Interviewer: A glutamate sits on a helix beside a greasy stretch of valine and methionine, a charge at the edge of a nonpolar patch. That is our site, on a carrier domain-containing protein from Paenibacillaceae, and the binder is a nanobody.

The target sequence, possibly one domain of the protein, is: METIQTEQQIQSFLKDRICELLERPGLSEELTIDTQLSEVGMDSVMLVNLMVHIEQHYQIFYEDDELLAENFATIQIITDKIQEKLGLGD

The starting nanobody is: EVQLQESGGGLVQAGGSLRLSCAASGSTLSDEVVGWYRQAPGKQREVVAVIYNLGTTRYVDSVKGRFTISRDNAKNTVYLQMNSLKPEDTAVYYCNVIDTYPPLAGEWGKGTLVTVSS

Folding the sequences together gives this model.
Amino acid sequence: METIQTEQQIQSFLKDRICELLERPGLSEELTIDTQLSEVGMDSVMLVNLMVHIEQHYQIFYEDDELLAENFATIQIITDKIQEKLGLGD
Amino acid sequence: EVQLQESGGGLVQAGGSLRLSCAASGSTLSDEVVGWYRQAPGKQREVVAVIYNLGTTRYVDSVKGRFTISRDNAKNTVYLQMNSLKPEDTAVYYCNVIDTYPPLAGEWGKGTLVTVSS
Repeated sequence: METIQTEQQIQSFLKDRICELLERPGLSEELTIDTQLSEVGMDSVMLVNLMVHIEQHYQIFYEDDELLAENFATIQIITDKIQEKLGLGD
Repeated sequence: EVQLQESGGGLVQAGGSLRLSCAASGSTLSDEVVGWYRQAPGKQREVVAVIYNLGTTRYVDSVKGRFTISRDNAKNTVYLQMNSLKPEDTAVYYCNVIDTYPPLAGEWGKGTLVTVSS
């Protein structure tokens, strides 16, 4: 139960930041966890911005080899990585 | 409002070095996360390196080991030292603050052109 609520909170945070980055508030109704972010206009500059905000908000750290566009392809992929980094021991 | 000015670009042979500067006026960079970016002809702008406010640095794989981002808070300036330059590094280089709210609130500067000849 708690893990499911945390996942939804992460997805909501990401959705809000992505809509702010794209300056497209109407996009939030069309954005799903499987939407390819490159197809809605996210470029590498926006992805680094998003990464920095994630790190500061969740107090986590991305490795240099995790900065590939494929690791930020969808909200689901980003959420899964955040949950992995927040693990039980963290 | 932070105003950033890039400088230090030029023409250099492959294998050479250049040091780019990102000087700020209007406010201080010491508390900001700053990135260097580049845009090659016909390509989208891409991140090259990031320096965090506490000094941690990050690099895209294609420049890791060759480029070094650094900060001099006394001069309110961020640097990009580029070594072992390759023709594929040819681009206009830009700096900008990354951790603004709302995201990407600042305007891009004119950039500084780096041309690497083979």

How do they meet?

Designer: All structures and binding outcomes here are computational estimates, and none has been measured. Numbering runs sequentially along each chain, without an antibody scheme. The glutamate is target E55, met by Y52 and R58 of the binder's CDR2 loop. Binder V33 in CDR1 and I98 in CDR3 lie against target V52, framework residues cover target V45 and V48, and CDR3 extends to target E20 and L21.

Interviewer: Call the best design at any point the parent. What does V33I/Y101R do to it?

Designer: Predicted affinity is about level, so the parent stays. I33 rests on target V52 as valine does. R101 gives up tyrosine's hydrogen bond to target E20 and makes a backbone hydrogen bond to target N49. Elsewhere, new backbone bonds appear while CDR3 loses some hydrophobic contact, so gains and losses may cancel.

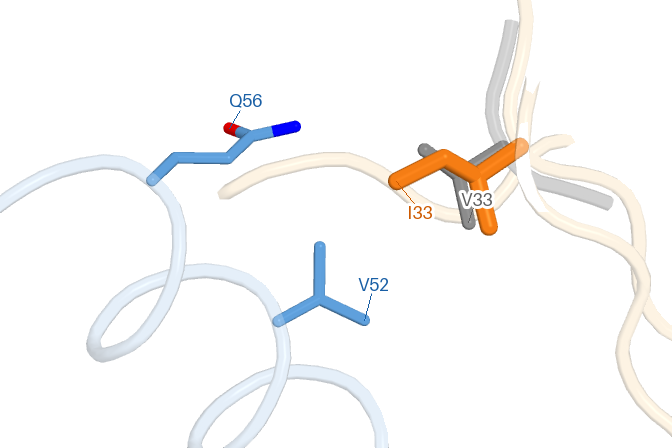
V33I is shown with target V52 and Q56, with the old side chain gray, the new one orange and target residues blue. These views use one predicted model apiece and draw its polar contacts as dashes; the text follows the consensus of the predictions, so the two can differ.

Interviewer: What about Y52H/L104F?

Designer: This mutant underperforms in silico and is dropped. In the parent, Y52 touches target V52 and hydrogen-bonds to E55, while L104 lies on target L21 and V45. Neither replacement can be placed reliably, so I cannot say which mutation costs more, or why.

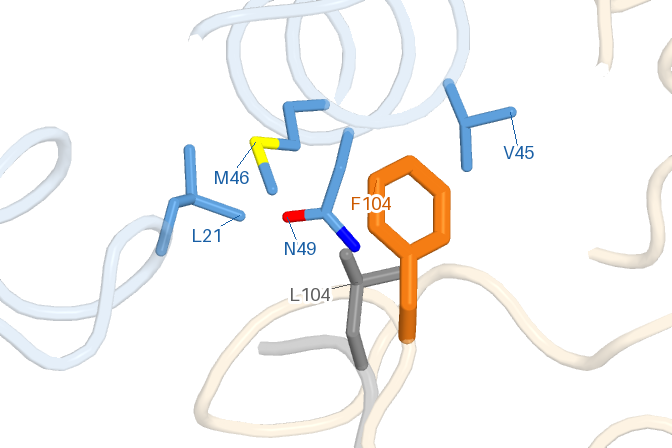
L104F is laid onto the parent's pose, beside target L21, V45, M46 and N49.

Interviewer: And V33L alone?

Designer: The predicted effect is neutral, and valine stays. Leucine meets the same target residue, V52, so its extra carbon seems to find nothing more to do.

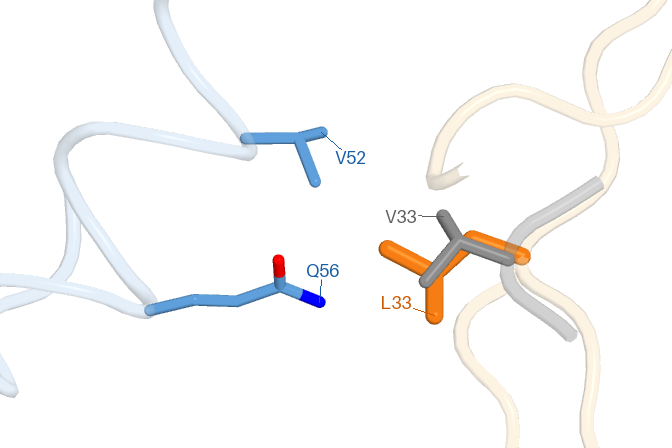
V33L is shown beside target V52 and Q56.

Interviewer: How does R58E fare?

Designer: Predicted affinity decreases sharply. R58 forms a salt bridge with target E55, hydrogen-bonds to the backbone of target Y62, and lies against target M51, F61, Y62 and L67. The mutant has no dependable pose, but glutamate would put a negative charge near E55 and could not donate that hydrogen bond, a likely reason for the loss.

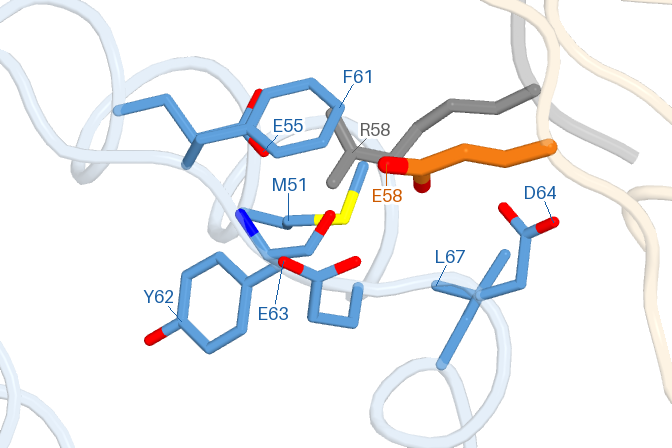
R58E is shown among target residues including M51, E55, F61, Y62 and L67.

Interviewer: What happens with Y52R?

Designer: It is a poorer predicted binder. Arginine gains a salt bridge to target E55 and a hydrogen bond to the target Y62 backbone, and binder D99 now reaches target Q56. But the tyrosine's contact with target V52 is gone. I infer that the added polar bonds, which compete with water, do not repay the loss of a ring covering a nonpolar side chain.

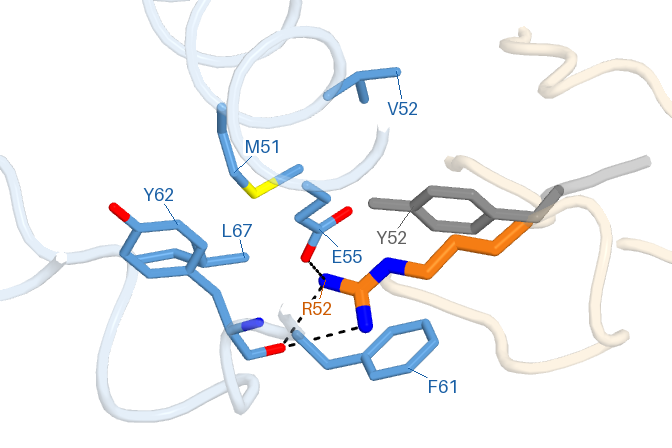
Y52R is shown with target M51, V52, E55, F61, Y62 and L67.

Interviewer: What does A105I do in CDR3?

Designer: Predicted affinity increases, and this mutant becomes the parent. Alanine makes no consistent contact, whereas isoleucine reaches target L21, V45, M46 and N49. Neighboring binder L104 lets go of V45, but the larger branched side chain probably covers this mostly hydrophobic patch more fully.

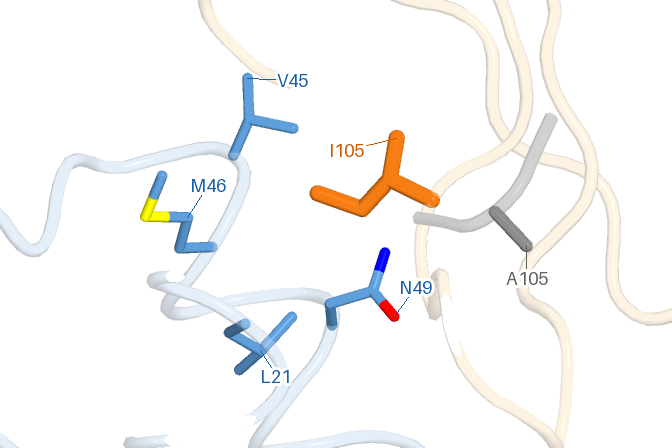
A105I is shown with target L21, V45, M46 and N49, the old binder laid onto the new pose.

Interviewer: And I98L on that parent?

Designer: It performs much the same in silico, so I98 stays. Leucine keeps the contact with target V52 and loses the one with N49, while binder Y52 picks up target F61. The exchange looks roughly even.

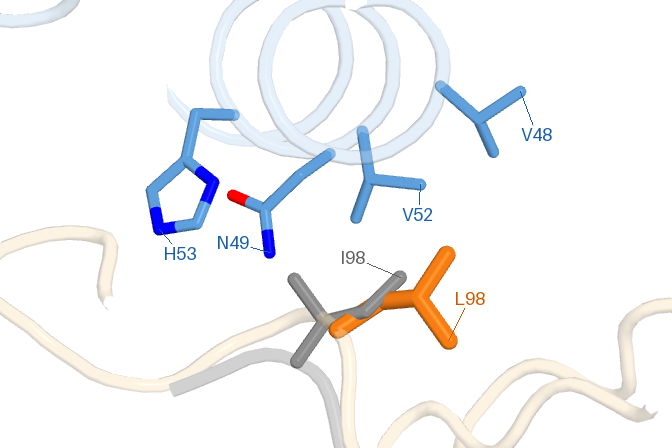
I98L is shown near target V48, N49, V52 and H53.

Interviewer: How about R58K/D99N?

Designer: The pair outperforms the parent in silico, and both mutations are carried forward. Lysine keeps the salt bridge to target E55 and the bond to the target Y62 backbone. It loses arginine's contacts in this parent with target D64 and L67, but settles against Y62. N99 makes the same backbone hydrogen bond to target H53 as aspartate, and the framework gains contacts with target V48 and S44. Since the mutations come together, neither can take the credit alone.

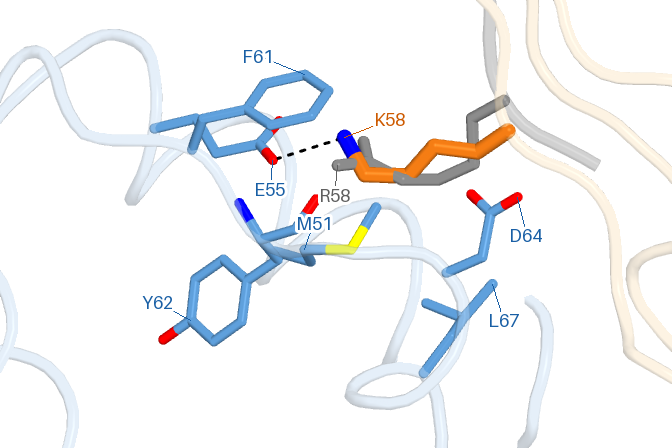
R58K is shown with target M51, E55, F61, Y62, D64 and L67.

Interviewer: What comes of Y52I/K58D?

Designer: By the model, it is far less likely to bind. The mutations remove both partners of target E55, the tyrosine hydroxyl and the lysine charge, and bring in an acid. No trustworthy pose emerges. Repulsion would fit what R58E shows, though losing the ring may contribute too.

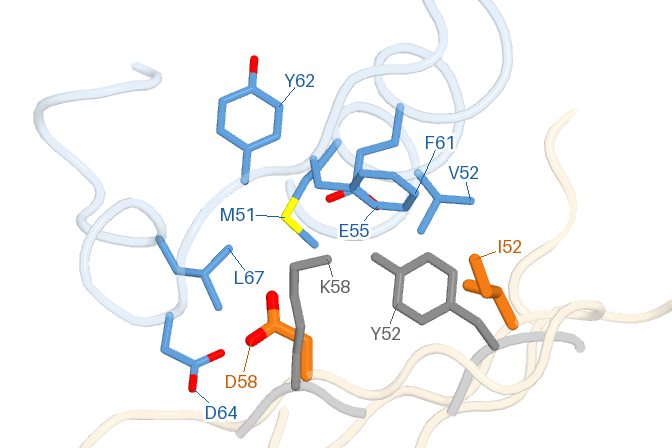
Y52I/K58D is shown among target residues including M51, V52, E55, F61 and Y62.

Interviewer: And I105R?

Designer: The predicted effect is negative. Isoleucine sits on target L21 and V45, while arginine finds no lasting partner, even with target E20 and E23 in the vicinity. Other contacts shift both ways, but the simplest reading is that a charged side chain suits this greasy patch poorly.

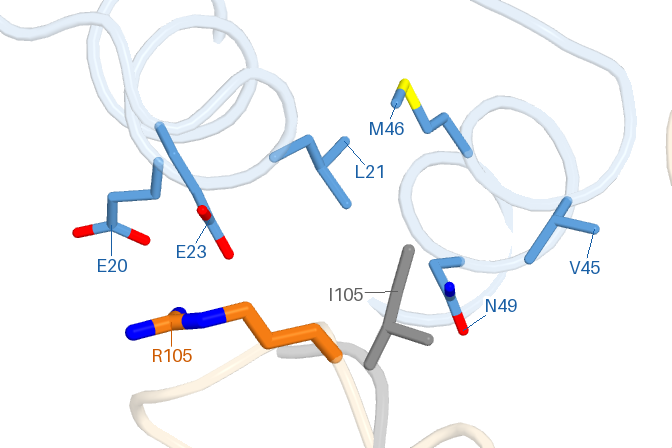
I105R is shown with target E20, L21, E23, V45, M46 and N49.

Interviewer: What does P103G do?

Designer: Predicted affinity decreases. Proline only grazes target E23, and glycine only grazes target E20 and L21, so contacts do not explain it. Proline restricts the backbone and glycine frees it, so a floppier CDR3 is one possibility.

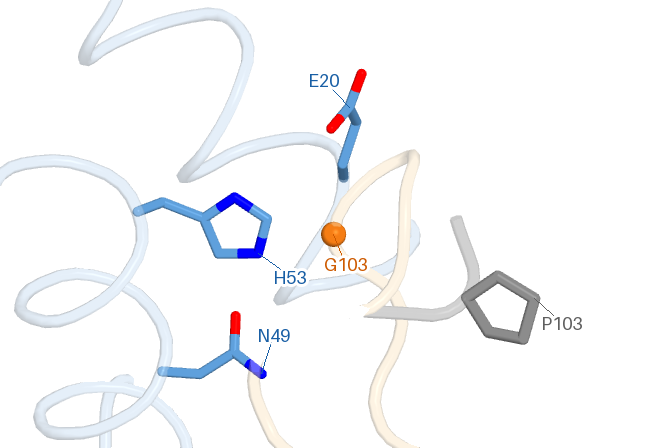
P103G is shown with target E20, N49 and H53, the old binder laid onto the new pose.

Interviewer: How does K58V/P102N compare?

Designer: It is a much poorer predicted binder, and its pose is uncertain. Valine is too short and nonpolar to reproduce lysine's bonds to target E55 and Y62, and the other mutation removes a proline that leans on target E20. Each mutant lacking a positive charge at binder position 58 fares badly, so I suspect K58V, but P102N could share the blame.

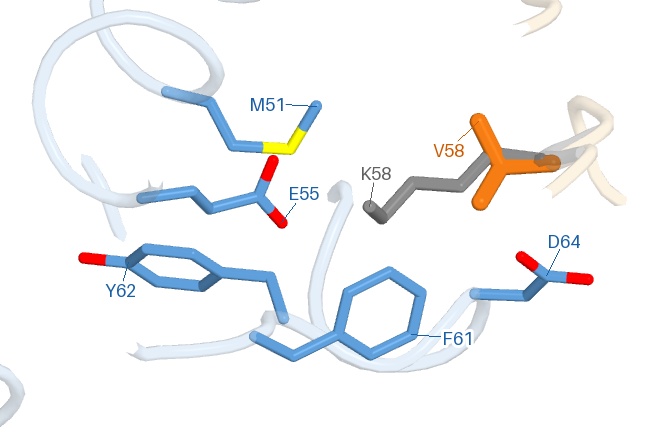
K58V is laid onto the parent's pose, beside target M51, E55, F61, Y62 and D64.

Interviewer: What about N99D/L104M?

Designer: The model finds it about as likely to bind, and the parent stays. Position 99 loses its backbone bond to target H53. Methionine gives up leucine's contacts with target E20, L21 and H53, but it and binder I98 gain backbone bonds to target N49. Asparagine at 99 thus seems dispensable, at least alongside M104.

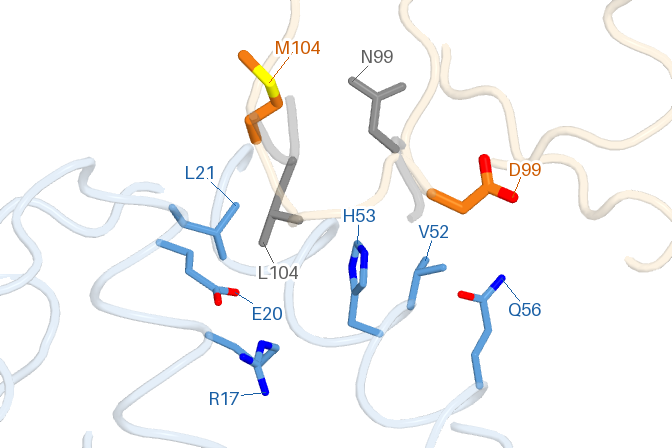
N99D/L104M is shown with target R17, E20, L21, V52, H53 and Q56.

Interviewer: And Y52F/N99H?

Designer: That mutant underperforms in silico. Phenylalanine still covers target V52 but, lacking the hydroxyl, loses the hydrogen bond to target E55. H99 keeps the backbone bond to target H53, while other binder residues lose contact with target V48 and F61. The missing hydroxyl is a plausible cause, though the pair does not isolate it.

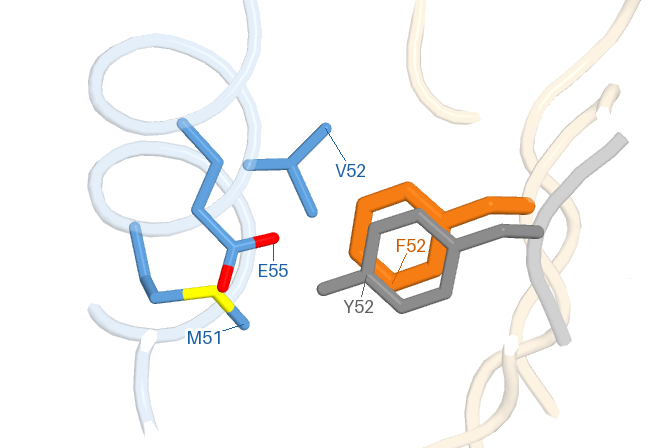
Y52F is shown beside target M51, V52 and E55.

Interviewer: What is the effect of Y59Q?

Designer: Predicted affinity is essentially unchanged, so tyrosine remains. Either residue only brushes target D64, which suggests this side chain contributes little to the interface.

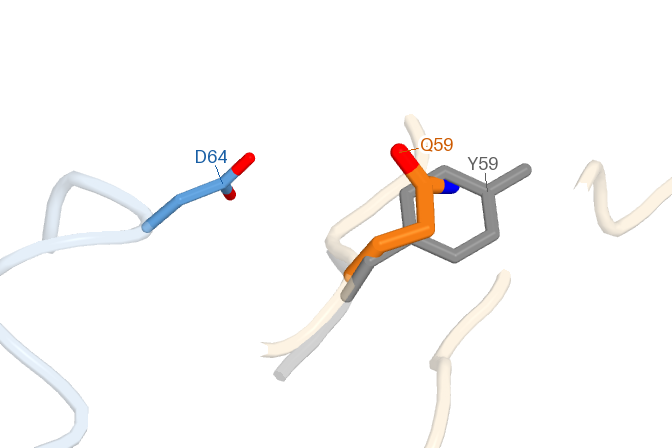
Y59Q is shown beside target D64.

Interviewer: And of T100N?

Designer: It is a better predicted binder and becomes the parent. Threonine lightly touches target H53, and asparagine lightly touches target H53 and Q56. An amide is compatible with those polar neighbors, but such faint contacts do not account for the gain.

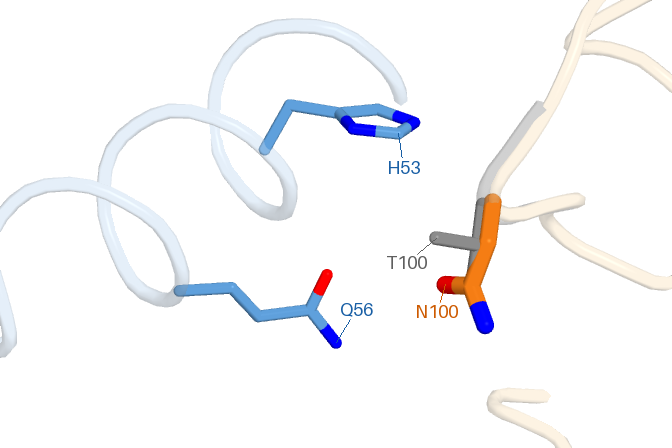
T100N is shown near target H53 and Q56.

Interviewer: How does Y101D fare?

Designer: The predicted effect is neutral, and the mutation is not kept. Although Y101 bonds to target E20 in the starting design, it has no stable contact in this parent. Neither does aspartate, which probably explains why so different a side chain is tolerated.

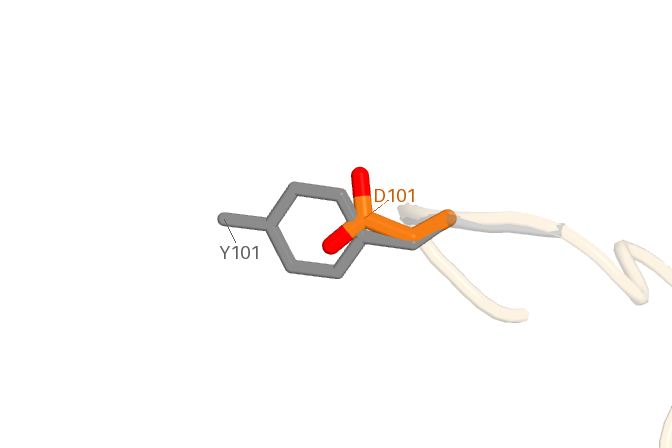
Y101D is shown with no target residue close enough to draw.

Interviewer: What happens with I105L?

Designer: By the model, it is less likely to bind. Leucine holds on to target V45 but loses target L21. The two side chains have the same atoms and branch differently, so shape appears to matter here as well as hydrophobicity.

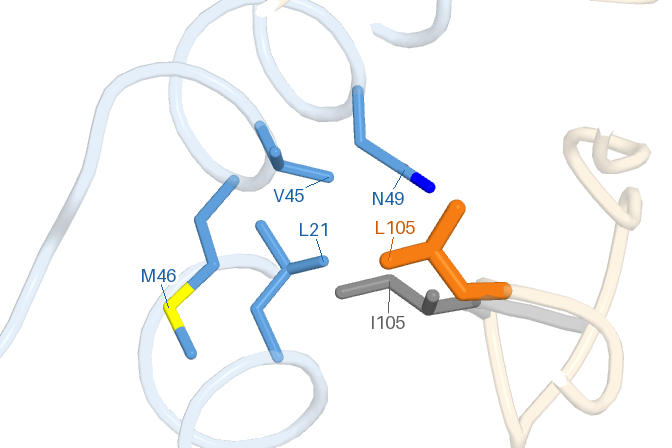
I105L is shown with target L21, V45, M46 and N49.

Interviewer: And with L104S?

Designer: Predicted affinity decreases, so leucine stays. Serine keeps the backbone bond to target N49 but loses leucine's contacts with target E20, L21 and H53. Binder I98 and N100 gain contacts, while others with target S44 and D64 disappear. Methionine also loses those leucine contacts in the neutral N99D/L104M mutant, so they cannot be the whole explanation. A sizable nonpolar side chain may also help shape the loop.

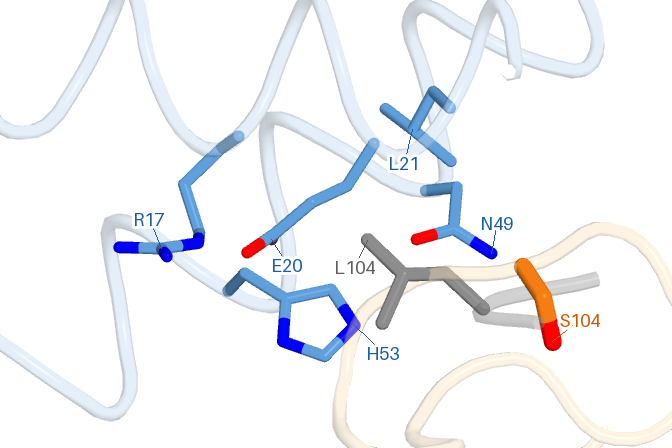
L104S is shown with target R17, E20, L21, N49 and H53.

Interviewer: Which design comes out best overall?

Designer: The one carrying R58K/D99N/T100N/A105I. It is a far better predicted binder than the start, and its interface is modelled with confidence.

Its sequence is: EVQLQESGGGLVQAGGSLRLSCAASGSTLSDEVVGWYRQAPGKQREVVAVIYNLGTTKYVDSVKGRFTISRDNAKNTVYLQMNSLKPEDTAVYYCNVINNYPPLIGEWGKGTLVTVSS

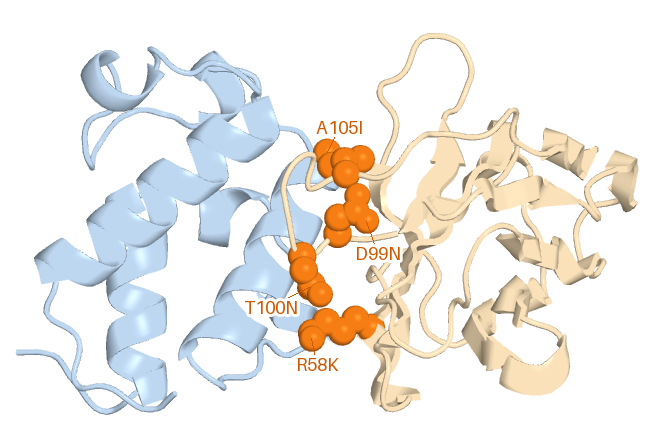
The whole final complex shows the target in pale blue and the binder in pale orange, with side chains that differ from the start as orange spheres.

Interviewer: So what does this target want from a binder?

Designer: The predictions favor a long, positive side chain at binder position 58, lysine or arginine, pairing with target E55 while lying against target M51 and F61. At binder position 52 they favor tyrosine, which both covers target V52 and hydrogen-bonds to E55. In CDR3 they favor isoleucine at 105, spanning target L21 and V45, along with a sizable aliphatic residue at 104, proline over glycine at 103 and, for unclear reasons, asparagine over threonine at 100. Framework Y37, R45, V47 and W108 cover the patch around target V45 and V48, though no mutant tests them. Binder positions 33, 59, 98 and 101 tolerate the replacements tried.

What the predictions disfavor most is any mutant with an acid or a short nonpolar residue at binder position 58. They also argue against giving up the tyrosine at 52, shrinking 104 to serine, and putting arginine or even leucine in place of isoleucine at 105.